Mutations in a minibinder against a Streptomyces M41 peptidase domain

The surface covered by the binder was a mostly helical face of a peptidase M41 domain-containing protein from Streptomyces. It combined a patch of nonpolar side chains with a neighbouring helix rich in arginine, and the 94-residue minibinder lay against both with its strands and their connecting loops. The structures and binding changes described here all came from computational prediction, and none was measured.

Target sequence: MSSSLLGYEAARLGMAFHEAGHAVLSMAYGFRVVSSEIDAREPEPGRWDLGGVTMISVRDGNPWAFAAQAAAGTLAEVRYLMAYGLWTPARAAACDADHDRRHAVDVVALAGLPLACGHVPPGGKSWAQVRGMALRKLGHLWREVRTVAHALDEAGTVTGEQIAALTGLAHTPRAGAES

Starting binder sequence: SKGYVEFLPFGPDRGDVVAYSEDDDDNPVAHEIDLSKNDGLIELEFPLKYKDELEKSKDFIKSFNFESVSLSERKDKDGEDVVVLSLLPKPKEN

Structure prediction before any mutation:
């Protein structure tokens, strides 16, 4: 339903910024980025359904860094709306991605760490703090995020190798293999 | 080290106010505002070093959905100087 808030091109680029936020922060934190992908479907004439995925390999990484990259999708999308003069309250609300937050909660819990909404739990962080970590990184890496988002929008898929080439960020190779 | 304050609105009733510095990646001071869950005066504490950046952000934050936005200084429960961002939501319309 959120696709009706923007024209197709703006909505598609917004999804590309969402996935680019995940990909670029993941790479900056040292996670192996396998790929980012967006797709578009038009189940009814004049309506489209946009989706995306950024696949990363999580090994021996900082669980808070994983949480930050999970927050980065929505944050990059909202920042895209602001930077491109598209922001409205309804459009920003439509960027919410609770599945990314839930995934972050699960990952940090596997490390024995609490991640909560609305307060800072003892020994852990709030979701707002994680978003703050992500906002800082997005600020420093916004040019890289924008570059990857446009490449993803044009190609539909980018690999970790392509992201590294576009941004100059270090690419973490597959364990036990050299490429 | 240089500090930063950002306000990122997520809708008519939600937003984050985040303060961070260049040399403290993992410890931002962040507050989530959710007016659907709080309609009274909102007081957000920040380390005093963020006062100037909070002052620069007041007008943008006020434009979101607040009748007033102000800054004050006080000591927190541990005796440390803090700056308080006070936000009064706009009254509900009849």
């Amino acid at each position: 339903m959120s696709s009706s808030l923007l024209g197709y091109e703006a909505a598609r680029l917004g999804m590309a910024f969402h996935e680019a936020g995940h990909a670029v922060l993941s790479m900056a934190y040292g996670f192996r980025v396998v790929s980012s992908e967006i797709d578009a479907r038009e189940p009814e004439p004049g309506r489209w359904d946009l989706g995306g995925v950024t696949m990363i390999s999580v090994r021996d990484g900082n669980p808070w860094a994983f949480a930050a990259q999970a927050a980065a999708g929505t944050l990059a999308e909202v920042r895209y709306l602001m930077a491109y003069g598209l922001w409205t309250p309804a459009r920003a609300a439509a960027c919410d991605a609770d599945h990314d937050r839930r995934h972050a909660v699960d990952v940090v819990a596997l490390a024995g760490l609490p991640l909560a909404c609305g307060h800072v739990p003892p020994g852990g962080k709030s979701w707002a703090q994680v978003r703050g970590m992500a906002l800082r990184k997005l600020g420093h890496l916004w040019r890289e995020v924008r570059t990857v988002a446009h490449a993803l929008d044009e190609a539909g898929t980018v690999t970790g190798e392509q992201i590294a080439a576009l941004t100059g960020l270090a690419h973490t190779p597959r364990a036990g293999a050299e490429s | 080290s240089k500090g930063y304050v950002e306000f990122l609105p997520f809708g008519p009733d939600r937003g984050d106010v985040v303060a961070y510095s260049e040399d403290d990646d993992d410890n931002p001071v962040a507050h989530e505002i959710d007016l659907s869950k709080n309609d009274g005066l909102i007081e957000l504490e920040f380390p005093l070093k963020y006062k100037d950046e909070l002052e620069k952000s007041k007008d943008f934050i006020k434009s979101f959905n607040f009748e007033s936005v102000s800054l004050s200084e006080r000591k927190d429960k541990d005796g440390e100087d803090v700056v308080v961002l006070s936000l009064l939501p706009k009254p509900k319309e009849n």

In the starting design, the binder's first strand and the loop after it covered target residues L75, V78, M82, W87 and P89. Its second and third strands, with the loop between them, followed the target helix from A128 to R136. Each candidate was made from the running best and compared with it.

The first candidate carried P12E, which replaced a binder loop proline resting against target P89. Predicted binding was weaker, and the starting design remained the running best. The binder settled in a different pose, where E12 had no lasting contact with the target. Proline restricts the backbone and offers a small nonpolar surface, so a flexible, charged glutamate may have held this loop less well in the starting sequence.

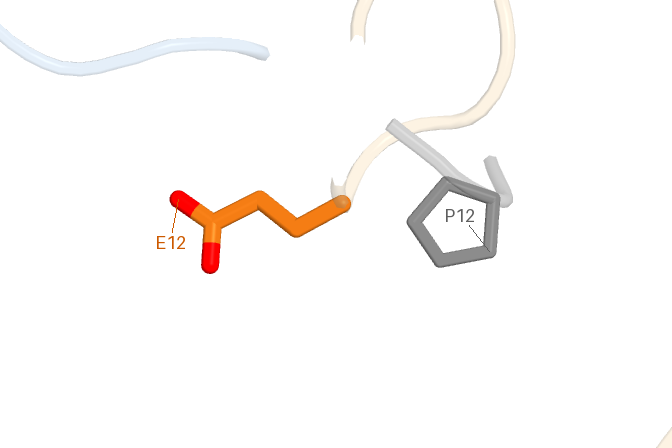
P12E, with the old binder laid onto the new pose, the old side chain gray and the new one orange; target residues, blue in close-ups, are too distant to be drawn here. In every panel, a dashed line is a polar contact in that particular model; only those that persist from model to model count as bonds in the text.

The next candidate combined F10I and E22I. Binder F10 had lain against target L75, V78 and R131 and shared a backbone-to-backbone hydrogen bond with A93, while binder E22 had made a backbone hydrogen bond to target R136. The pair lowered predicted affinity and was dropped. In the altered pose, I10 kept no regular contact and I22 lay against target M82, on another part of the site. Isoleucine branches close to the backbone and may have disturbed the bond to A93, but the two mutations could not be judged separately.

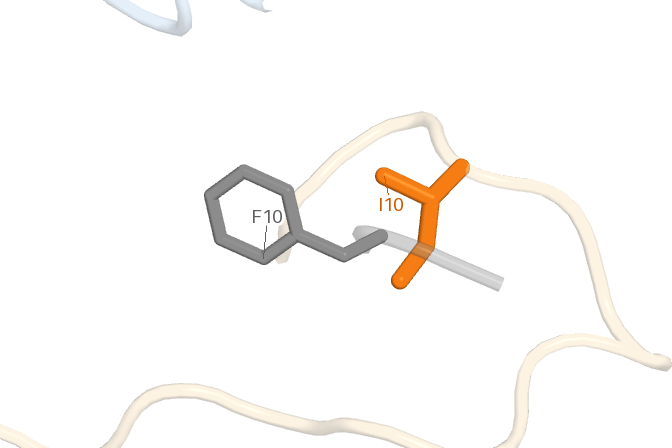
F10I, with the old binder laid onto the new pose and no target residue near enough to be drawn.

G15Y placed a tyrosine in the binder's second strand, at a glycine that had no consistent target contact. Predicted binding was stronger, and this candidate became the running best. Y15 did not engage the target either. Elsewhere, binder L8 gained contact with target L135, and binder S21 lost its backbone hydrogen bond to target R136. Tyrosine generally suits a strand better than glycine does, so the benefit may have come indirectly from a steadier sheet.

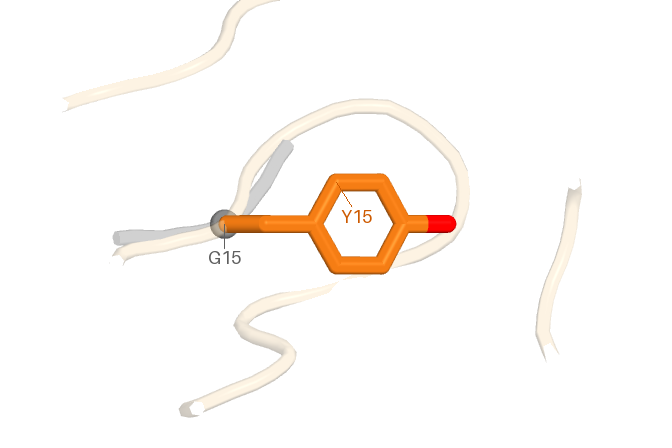
G15Y, with no target residue close enough to be shown.

P12E was then paired with K77E. Binder P12 still touched target P89, whereas binder K77, in a loop, had no persistent contact. Predicted affinity fell sharply, and neither mutation was kept. The pose changed, and neither glutamate found a stable partner on the target. Together the mutations made the binder more negative, which might have favored another orientation, but the contacts did not reveal which mattered more.

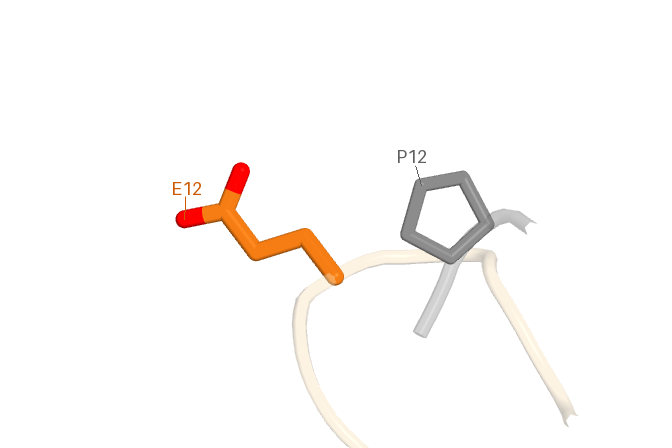
P12E, with the old binder superposed on the new pose and no target residue within drawing distance.

P9Y changed a proline in the binder's first strand that sat against target M82 and W87 and made a backbone hydrogen bond to W87. Predicted binding was much weaker, so the running best was unchanged. The variant could not be placed on the target with confidence, leaving the tyrosine's contacts unknown. The compact proline ring probably fitted the methionine and tryptophan closely while fixing the backbone for the hydrogen bond, a role that a large, freely rotating side chain would fill poorly.

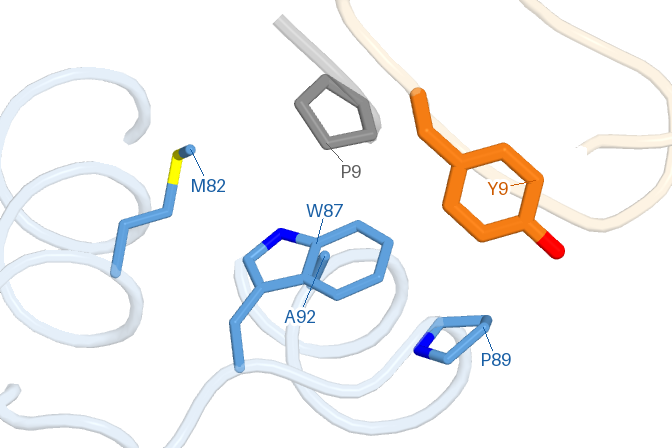
P9Y, shown with target M82, W87, P89 and A92.

Another candidate joined E22D with E32A. Binder E22 by then only grazed target R136 and H140, while E32, in the binder's third strand, formed a salt bridge with target R131. The result was a much lower predicted affinity, and the pair was discarded. The binder adopted another pose, with neither D22 nor A32 reliably touching the target. Loss of the salt bridge was the more obvious explanation, since alanine cannot pair with arginine, although a contribution from E22D could not be excluded.

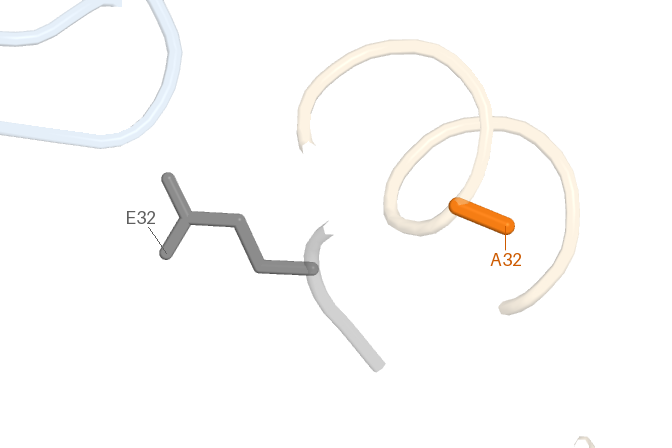
E32A, with the old binder laid onto the new pose and no target residue close enough to appear.

P12L and E32R together altered the binder proline beside target P89 and the glutamate paired with target R131. Predicted binding weakened greatly, and both were set aside. No dependable pose emerged. An arginine at position 32 would bring positive charge toward R131, plausibly turning attraction into repulsion, but the effect of the leucine was not isolated.

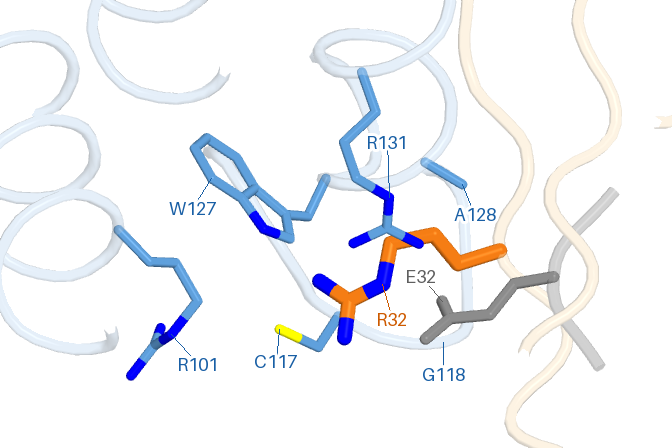
E32R, with the variant laid onto the earlier design's pose, near target R101, C117, G118, W127, A128 and R131.

D26E lengthened an acidic side chain in the loop between the binder's second and third strands, where the aspartate only brushed target M133. Predicted affinity rose, and D26E joined G15Y in the running best. E26 made a hydrogen bond to target N62 and a backbone hydrogen bond to target K125, and binder E32 gained a hydrogen bond to the backbone of target G118. The extra methylene probably let the carboxylate reach N62 without any change in charge.

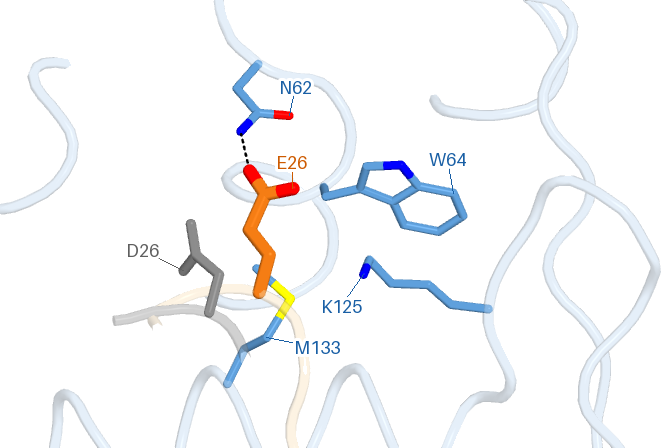
D26E, shown with target N62, W64, K125 and M133.

V18Y replaced a valine in the binder's second strand that rested on target G132 and L135. Predicted binding was far weaker, and the valine stayed. Y18 touched target R131 as well as G132 and L135, but binder E26 lost its hydrogen bond to target N62. A glycine in a helix allows a partner to approach closely, and the bulky ring may have pushed the sheet out of that close fit despite touching more of the target.

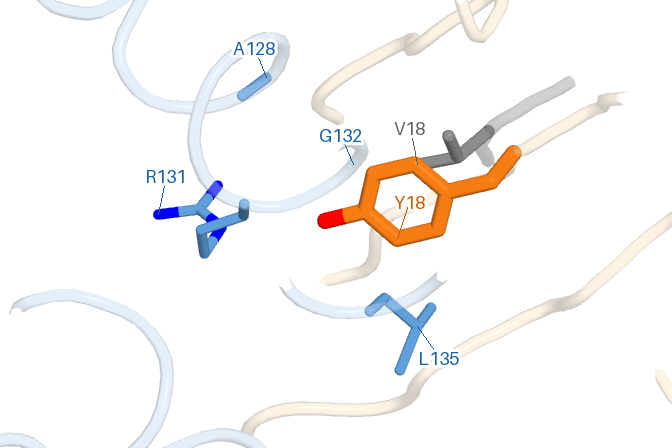
V18Y, shown with target A128, R131, G132 and L135.

E32P changed the binder glutamate that now lay against target A128, paired with R131 and hydrogen-bonded to the G118 backbone. A large drop in predicted affinity followed, and the mutation was rejected. The position of the binder became uncertain. Proline lacks both the carboxylate and the backbone amide hydrogen, so it probably removed the polar contacts and may also have distorted the strand.

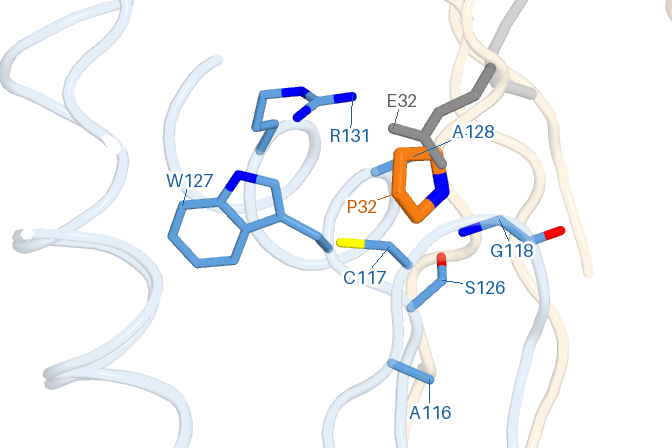
E32P, with the variant laid onto the earlier design's pose, near target C117, G118, W127, A128 and R131.

F10L was tested with H31Y. Binder F10 contacted target T74, L75, V78 and R131 and held its backbone bond with A93, whereas binder H31, in the third strand, had no regular target contact. Predicted binding strengthened, and both mutations entered the running best. L10 kept only the backbone bond, and Y31 lightly touched target A128. The binder also lost the salt bridge from R14 to target D96, the bond from E32 to target G118 and the contact of F60 with target M82. These contacts did not explain the gain, and neither mutation could be credited alone, but the aromatic ring at position 10 was evidently dispensable in this combination.

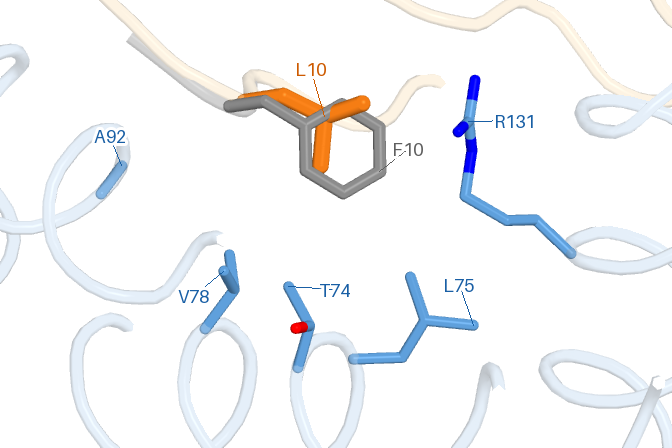
F10L, shown with target T74, L75, V78, A92 and R131.

G11I added a side chain to a binder loop glycine in slight contact with target W87, P89, A92 and A93. Predicted affinity was much lower, and the glycine was retained. Binder I11 and P12 both pressed against target A93, while the backbone bond between binder L10 and A93 disappeared. The loop probably needed the small size or backbone freedom of glycine to make that bond, and the new nonpolar contacts did not compensate.

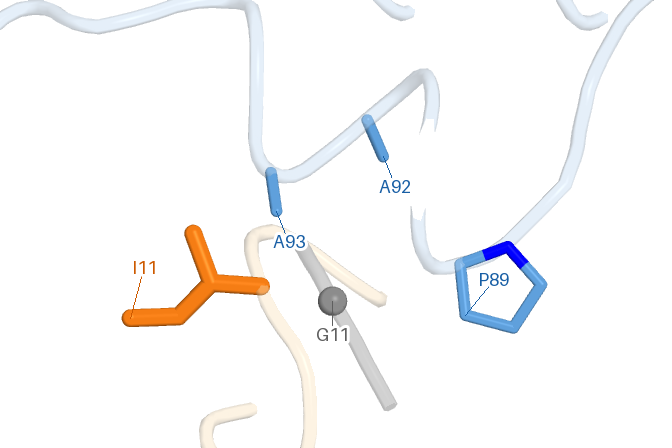
G11I, shown with target P89, A92 and A93.

D16E and A30H enlarged residues in the binder's second and third strands. D16 had formed a salt bridge with target R131, and A30 had nestled against target A128 and Q129. The candidate showed much weaker predicted binding and was not carried forward. It yielded no trustworthy pose. Histidine may have crowded the helix, or the longer acid may have been misplaced for the salt bridge, and the pair could not distinguish these possibilities.

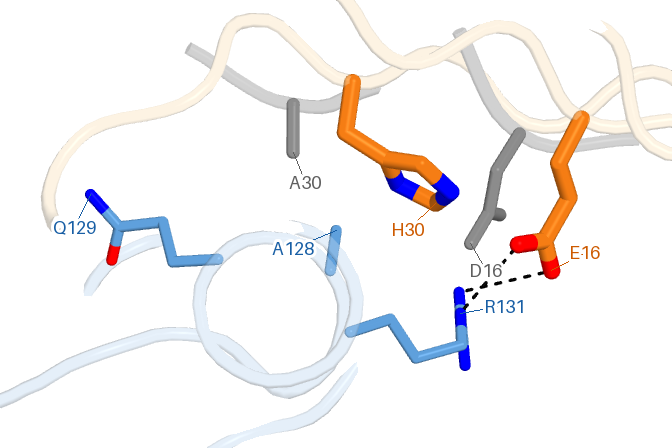
A30H and D16E, shown with target A128, Q129 and R131.

P12E was tried alone again, now alongside G15Y, D26E, F10L and H31Y, with the binder proline still against target P89. Predicted affinity was essentially unchanged, and the running best stood. This time E12 maintained the contact with P89. The cost of removing the proline therefore seemed to depend on the surrounding sequence, perhaps because the accumulated mutations held the pose more firmly.

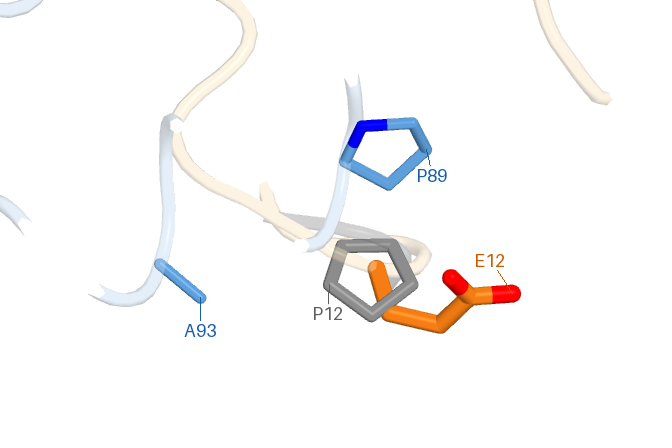
P12E, shown with target P89 and A93.

V18Y was also combined with N65D. Binder V18 lay against target G132, and binder N65, in a loop, had no sustained contact. Predicted binding was weaker, and the pair was not adopted. Y18 again touched target R131, G132 and L135, while D65 remained unengaged. Binder Y4 gained contact with target R136, and binder Y20 gained contact with target G132 and a hydrogen bond to its backbone. However, binder L8 left target L75, binder E22 lost its backbone bond to R136, and binder R14 moved away from the like charge of R131. The rearrangement again suggested that tyrosine was too large at position 18, although N65D was not tested alone.

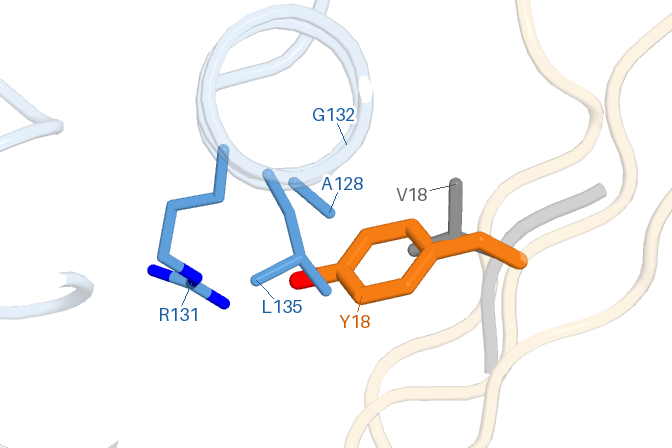
V18Y, shown with target A128, R131, G132 and L135.

The best design overall carried F10L, G15Y, D26E and H31Y. Its predicted binding was far stronger than that of the starting design, and its interface was modelled with confidence.

Final binder sequence: SKGYVEFLPLGPDRYDVVAYSEDDDENPVAYEIDLSKNDGLIELEFPLKYKDELEKSKDFIKSFNFESVSLSERKDKDGEDVVVLSLLPKPKEN

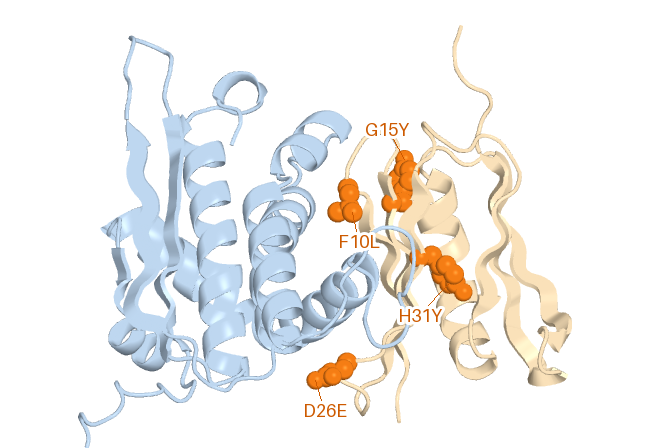
The whole final complex, with the target pale blue, the binder pale orange and the side chains that differ from the start as orange spheres.

On the nonpolar patch, the predictions favored a binder with compact P9 against target M82 and W87, followed by a loop able to make the backbone bond to target A93. Leucine served at position 10 and glycine at 11, while position 12 accepted glutamate only in the improved sequence. Binder L8 covered target L75 and L135, and binder residues 20 to 22 and D25 engaged target R136, although their individual contributions were not isolated.

Along the target helix, the predictions favored acidic D16 and E32 beside target R131, small V18 and A30 against target G132 and A128, and a glutamate at 26 long enough to reach target N62. The evidence for D16 and A30 came only from a paired change. Tyrosine was favored at 15, apparently indirectly, and at 31 together with F10L. The changes to avoid were added bulk at positions 9, 11 and 18, and loss or reversal of the negative charge at 32.